The target is a DUF3253 domain-containing protein from Alphaproteobacteria.

Target sequence: MSKASYVKRVVMTHDTEETEEPVIDPIAQSILDTLADGSALTVEQMAKVIGEQRKKPKDGPQLWRKYMQAVKQQAMHLGKTGKIEIVHKGVVVDPDNFKGRVHLHLKK

Starting binder sequence: GLSFKEKLELGEKIFKEKTEEKLKELEKEYGEVEVQPGDIMYDEDDDDWFYANVIVLIKKKPNYNAWFSLEYKKGKYKFYSGEDDENQ

Predicted starting complex, target first:
Amino acid sequence: MSKASYVKRVVMTHDTEETEEPVIDPIAQSILDTLADGSALTVEQMAKVIGEQRKKPKDGPQLWRKYMQAVKQQAMHLGKTGKIEIVHKGVVVDPDNFKGRVHLHLKK
Amino acid sequence: GLSFKEKLELGEKIFKEKTEEKLKELEKEYGEVEVQPGDIMYDEDDDDWFYANVIVLIKKKPNYNAWFSLEYKKGKYKFYSGEDDENQ
């Protein structure tokens, strides 16, 4: 059982300063949110979803291209940390080194 | 025709030349810039496609970036660019 005084002391110690929590990259969070319904998407499909989410009235139809490398890089990170699987032709591939058309989906 | 390796080499040359032109324009307008390195993306199942993309940080305007990309598809090289205020 946790000690009541230790738990309260930790909370009181944080009244003016909060414990830092890991900051998730906004692109990584968008990937996870998009995959939450069980979908599997390619990097290009994901970049298009994110581009549409972030599109402003002044942006042209090519905005999604901005996100291609960020999506790939964050997919590699999410694969390395066990949050998603990167799949090529039905086989989970190395998140540090993948080629070809891959799909991203939540790990489960 | 060109091999896929030769297509990549030509694409890298075009992207470098176009990026340098755009960087000069950005530097004139905004001052010092920094290019974040990017990779070339390609699909082994499609030997007539590859894609390069970089983000350019504008040192005096935090949260305001430029981006450039080059897509090779079916014999054509297309360069795209834009600027984006991440808070807007």

Every structure and binding effect here is computed, not measured.

## Variant 1

Would I regret ordering Ile55Asp + Trp67Tyr, as far as binding goes?

Prediction: Probably; binding gets worse. The binder's Ile55 and Trp67, on neighbouring strands, both rest against target Lys66. Tyr67 keeps that contact and adds target Leu63, but Asp55 only grazes the lysine, and binder Asn53 loses target Gln69. Less nonpolar cover for the lysine's long side chain may be the cost.

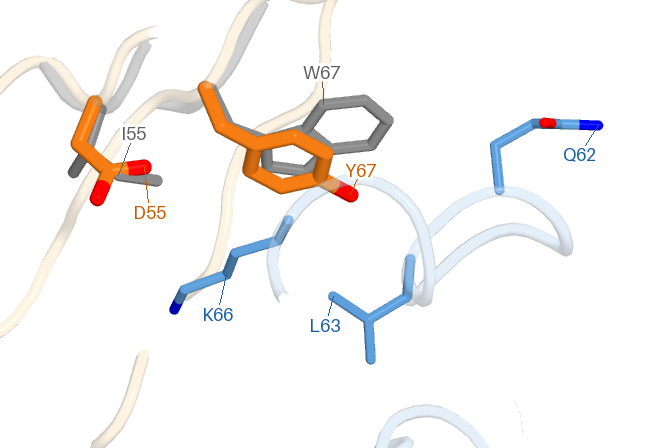
Trp67Tyr and Ile55Asp near target Gln62, Leu63 and Lys66, with the old binder laid onto the new pose, old side chains gray, new ones orange and target residues blue. In every panel, a dashed line is a polar contact in that particular model; the text follows the consensus of the predictions, so the two can differ.

## Variant 2

Does Tyr64Lys favour or disfavour binding?

Prediction: It does neither. Neither residue makes lasting target contact from this strand position, which probably explains the tolerance. The parent sequence stays.

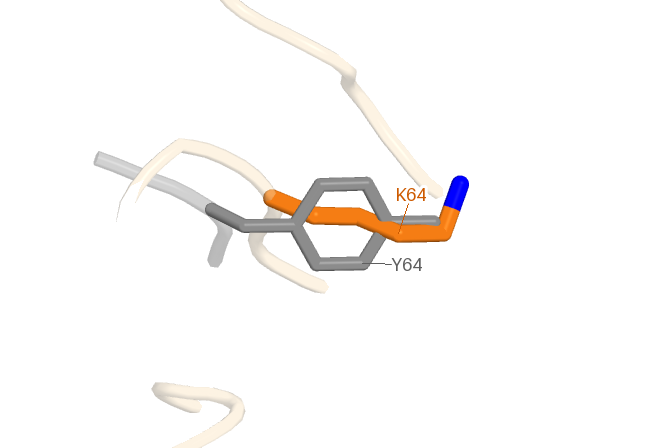
Tyr64Lys, with no target residue close enough to draw.

## Variant 3

I'm worried Trp67Phe + Glu71Arg + Tyr80Arg might wreck binding. Should I be?

Prediction: Yes, binding should worsen greatly. In the parent's sheet, Glu71 forms a salt bridge with target Arg65, Tyr80 lies against target Gln62 and Arg65, and Trp67 covers target Lys66. The variant cannot be placed reliably. Putting arginines beside Arg65 plausibly turns attraction into repulsion, though no mutation is isolated.

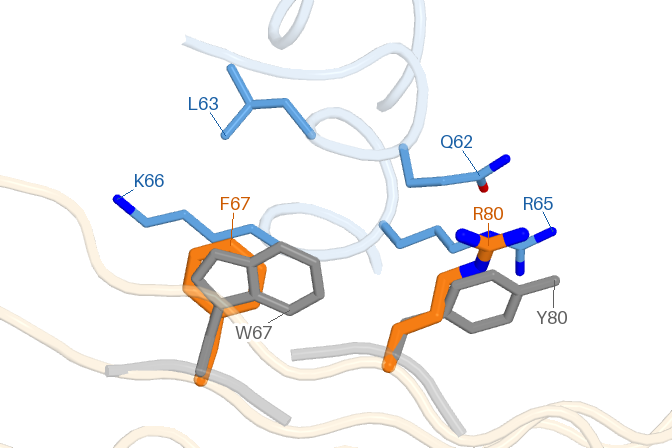
Trp67Phe and Tyr80Arg laid onto the earlier pose, near target Gln62, Leu63, Arg65 and Lys66.

## Variant 4

In what direction, if any, would Glu71Asp move binding?

Prediction: Sharply downward. The model finds no trustworthy arrangement for the complex. Aspartate keeps the charge but is one carbon shorter, so the salt bridge to target Arg65 may depend on glutamate's reach.

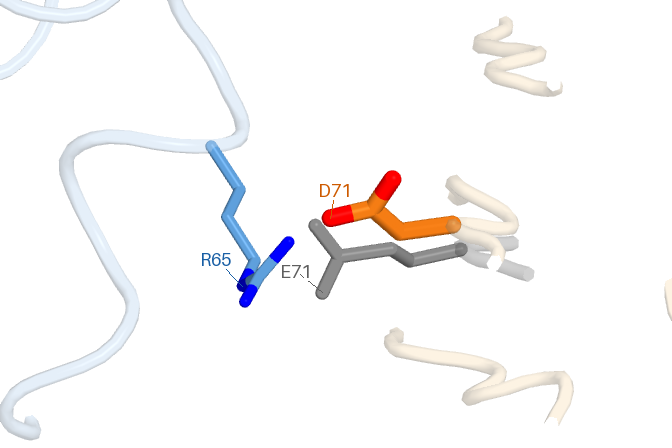
Glu71Asp laid onto the earlier pose, beside target Arg65.

## Variant 5

Does Asp43Asn + Trp67Tyr + Tyr80Phe weaken or strengthen binding?

Prediction: It weakens it. The binder docks differently. Strand residue 43 leaves target Gly100 and Arg101 for Arg54 and Asp59, residue 67 leaves target Lys66 for His77, and residue 80 leaves target Gln62 and Arg65 for Thr19 and the stretch from Val23 to Pro26. These conservative-looking mutations together seem to undermine the original fit.

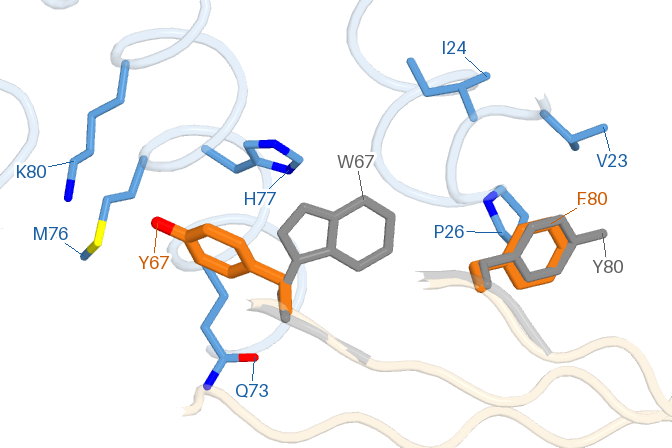
Tyr80Phe and Trp67Tyr near target Val23, Ile24, Pro26 and His77, with the old binder laid onto the new pose.

## Variant 6

What verdict would you give Asp84Ser?

Prediction: Favourable; binding goes up. Asp84, on the binder's last strand, forms a salt bridge with target Lys66 but sits near the like-charged target Asp59. Serine hydrogen-bonds to Lys66 without that repulsion, a likely reason for the gain. The pose shifts, and binder Asp85 pairs with target Lys56. This becomes the parent sequence.

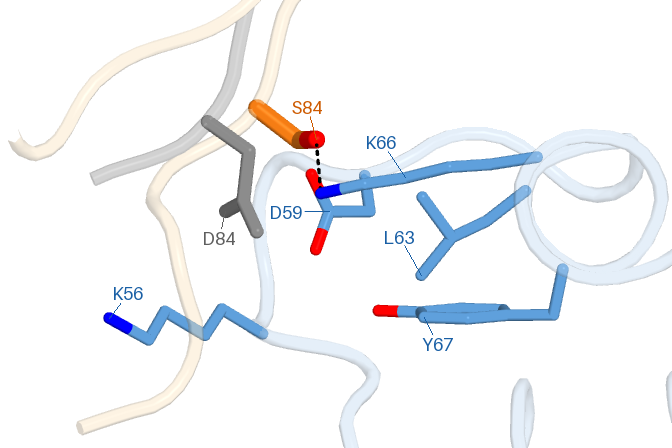
Asp84Ser among target Lys56, Asp59, Leu63 and Lys66.

## Variant 7

Is Lys7Ile + Val54Ala something I'd regret ordering?

Prediction: No, it should improve binding. Helix position 7 has no stable target contact before or after. On the third strand, Ala54 just brushes target Gln69, where valine had no regular contact. The pose shifts, and binder Asn53 loses its hydrogen bond to the Gln69 backbone. These contacts do not explain the gain. Both mutations are carried forward.

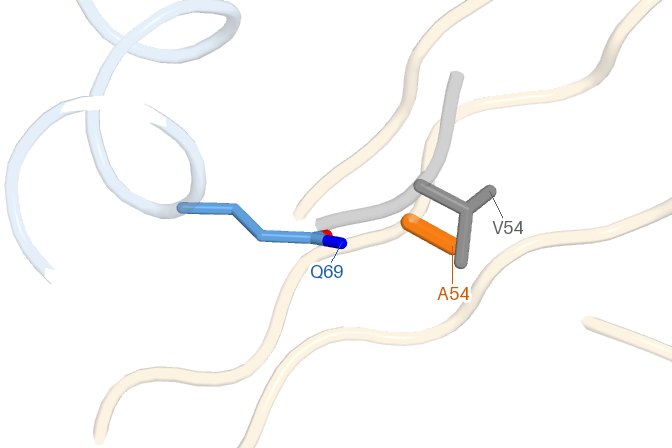
Val54Ala beside target Gln69.

## Variant 8

Would you say Val33Ile favours or disfavours binding?

Prediction: Neither. Both branched, nonpolar residues stay clear of the target on the first strand. Binder Asn53 regains its bond to target Gln69 and binder Glu86 pairs with target Arg54, without evident benefit. The mutation is set aside.

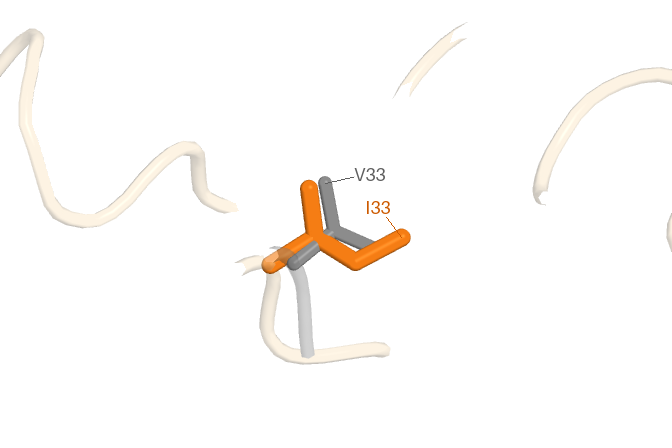
Val33Ile, with no target residue within drawing range.

## Variant 9

Should I worry that Glu34Tyr might wreck binding?

Prediction: No, it seems to leave binding alone. Neither side chain engages the target consistently from the first strand, and binder Asp85 loses its backbone hydrogen bond to target Lys66 at no apparent cost. The parent is kept.

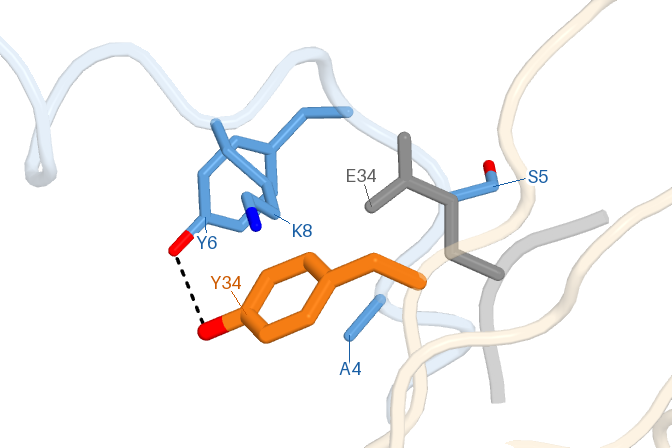
Glu34Tyr near target Ala4, Ser5, Tyr6 and Lys8.

## Variant 10

Which way, if any, would Asp39Ser + Asn87Ser move binding?

Prediction: Far downward. Both are loop mutations. Asp39 forms a salt bridge with target Lys72, whereas Ser39 touches target Gln69 and bonds to it through backbone. Asn87 skims target Arg54 and Lys56; Ser87 makes a backbone hydrogen bond to Lys56, as does binder Asp85, which lets go of target Lys66. The lost charge pair is a plausible cause, but is not tested alone.

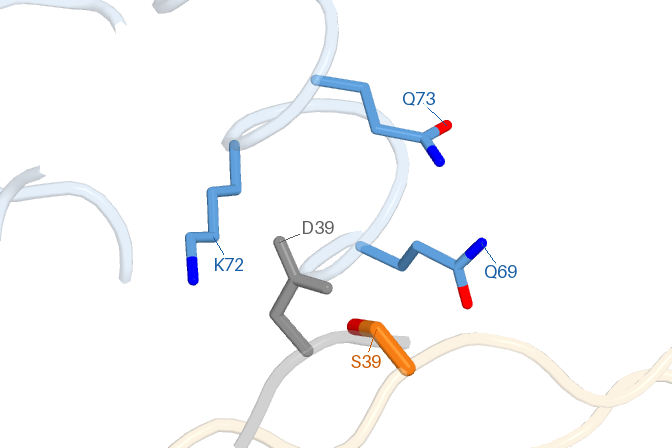
Asp39Ser near target Gln69, Lys72 and Gln73.

## Variant 11

Does Asp45Leu + Tyr80Arg weaken or strengthen binding?

Prediction: It weakens it greatly. Loop residue Asp45 sits against target Lys89, which leucine hardly reaches. Arg80 keeps the tyrosine's contacts and hydrogen-bonds to target Gln62, but brings positive charge close to target Arg65. Binder Asp43 also loses its bond to the target's Arg101 backbone. Both mutations make the binder more positive, which probably suits this basic surface poorly.

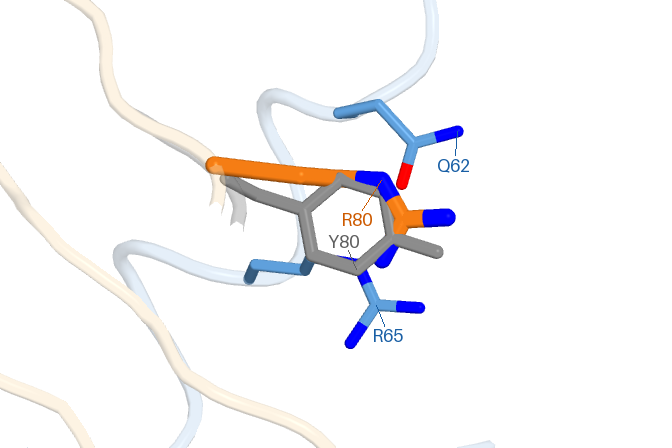
Tyr80Arg beside target Gln62 and Arg65.

## Variant 12

What is the verdict on Lys22Glu + Val33Ile + Asp48Pro?

Prediction: Favourable; binding rises. None of these helix, strand and loop positions holds a target contact before or after. However, binder Asp43 and Asp45 gain salt bridges to target Arg101. Proline may stiffen the nearby loop, and Glu22 may complement the target's positive charge. Neither is isolated, and Val33Ile alone was neutral. All three enter the parent sequence.

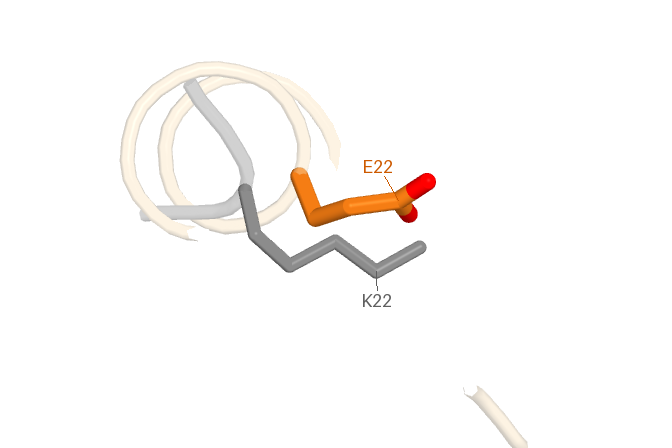
Lys22Glu, with no target residue near enough to show.

## Variant 13

Would I regret ordering Asp43Glu?

Prediction: Probably; binding declines. Glu43 keeps the aspartate's hydrogen bonds to target His88 and the Arg101 backbone, but its salt bridge moves from Arg101 to target Lys89. Binder Asp45 and Asp47 also lose their salt bridges to Arg101, and binder Tyr42 loses its backbone pairing with target Lys99. The extra carbon appears to disturb a closely fitted network, despite new contacts elsewhere.

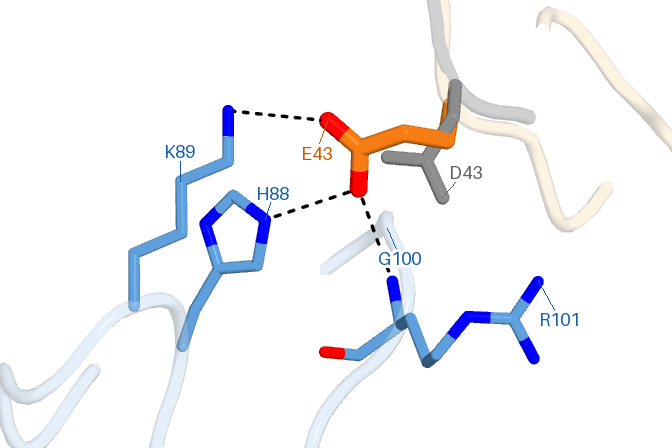
Asp43Glu near target His88, Lys89, Gly100 and Arg101, with the old binder laid onto the new pose.

## Variant 14

Does Asp43Leu + Tyr51Leu + Glu71Thr favour or disfavour binding?

Prediction: It strongly disfavours it. No dependable pose emerges. The mutations remove the carboxylate that holds target His88 and Arg101, the ring that lies on target Arg65 and Met68 and hydrogen-bonds to the Arg65 backbone, and the acid that pairs with Arg65. Any of these losses from the sheet could contribute.

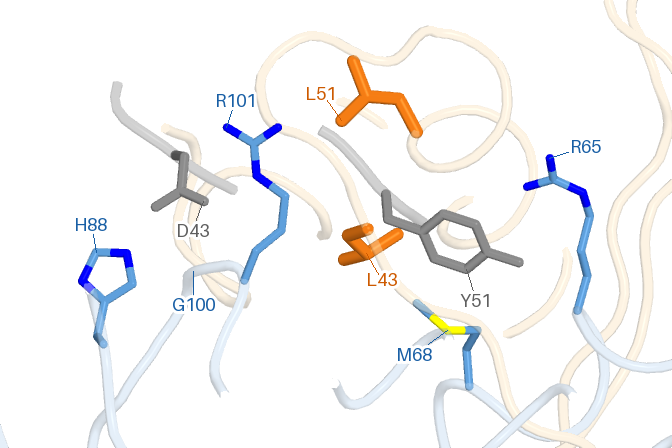
Asp43Leu and Tyr51Leu laid onto the earlier pose, near target Arg65, Met68, His88, Gly100 and Arg101.

## Variant 15

I'm concerned Ser84Thr + Asn87Phe might wreck binding. Should I be?

Prediction: No, binding looks about the same. Thr84 trades serine's hydrogen bond to target Lys66 for one to target Asp59, and nestles against target Leu63 and Lys66. Phe87 gives up asparagine's contact with target Arg54. A small, uncharged hydroxyl side chain may be enough at position 84. The parent is retained.

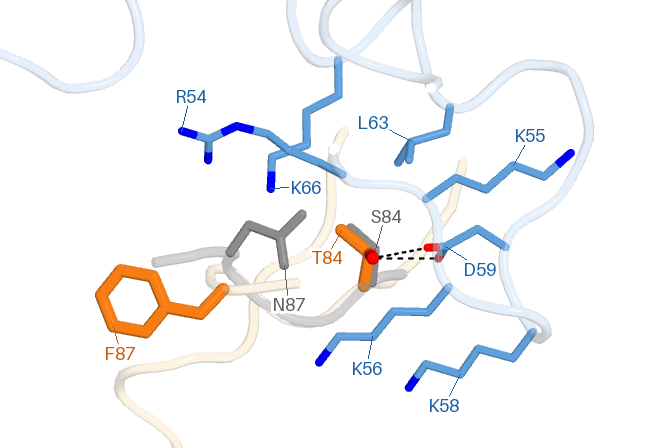
Ser84Thr and Asn87Phe near target Arg54, Lys56, Asp59, Leu63 and Lys66.

## Variant 16

In what direction, if any, would Trp49Tyr + Tyr51Asp move binding?

Prediction: Steeply downward. Both third-strand rings lie against target Met68 in the parent. Tyr49 keeps only tryptophan's contact with target Arg101. Asp51 gains a salt bridge to target Arg65 but loses tyrosine's packing and its bond to that residue's backbone. Binder Met41 also leaves Met68, and binder Asp45 loses Arg101. The new charge pair seems a poor substitute for covering the methionine.

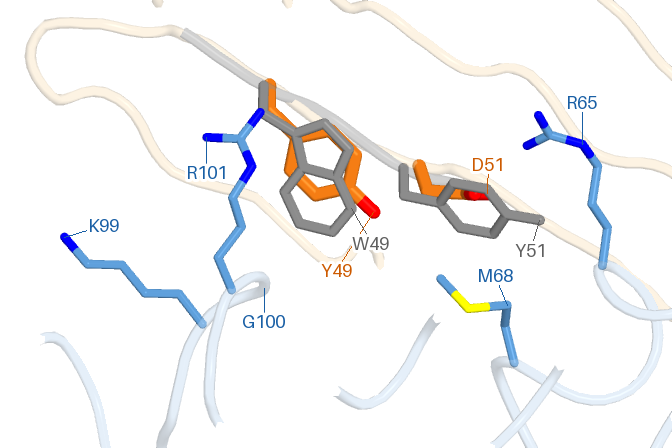
Trp49Tyr and Tyr51Asp near target Arg65, Met68, Lys99, Gly100 and Arg101.

## The resulting design

The best design is variant 12, carrying Lys7Ile + Lys22Glu + Val33Ile + Asp48Pro + Val54Ala + Asp84Ser. It is predicted to bind far better than the start, with a confidently modelled interface.

Final binder sequence: GLSFKEILELGEKIFKEKTEEELKELEKEYGEIEVQPGDIMYDEDDDPWFYANAIVLIKKKPNYNAWFSLEYKKGKYKFYSGESDENQ

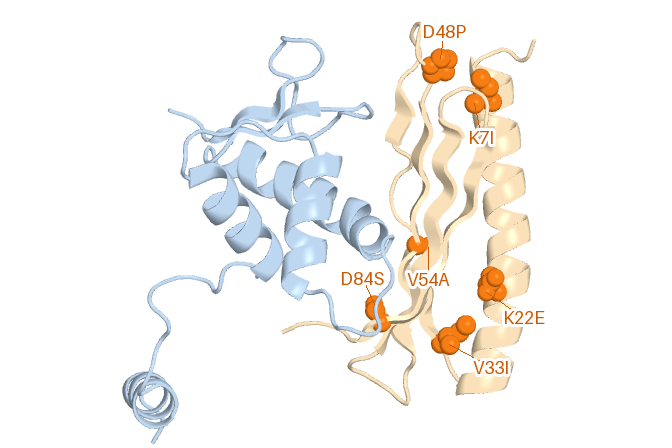
The whole final complex, with the target pale blue, the binder pale orange and side chains that differ from the start as orange spheres.

## What the target wants

The predictions favour a sheet that lays large side chains across the target's helical surface. Binder Met41, Trp49 and Tyr51 cover target Met68, while binder Trp67 and Tyr80 lie along target Gln62 and Arg65, with Trp67 also covering Lys66. Variants that shrank these rings all fared worse, though always with several mutations at once.

They also favour acids of particular lengths: glutamate at binder position 71 for target Arg65, and aspartate at 43 for target His88 and Arg101, supported by binder Asp45 and Asp47. Binder Tyr42 adds backbone pairing with target Lys99 and Gly100, and binder Asp39, near target Lys72 and Gln73, looks worth keeping. Position 84 prefers a small neutral residue such as serine, probably because target Asp59 lies close to Lys66.

The modelled results argue against positive charge facing target Arg65, an acid beside target Asp59, uncovering target Met68, and treating aspartate and glutamate as interchangeable.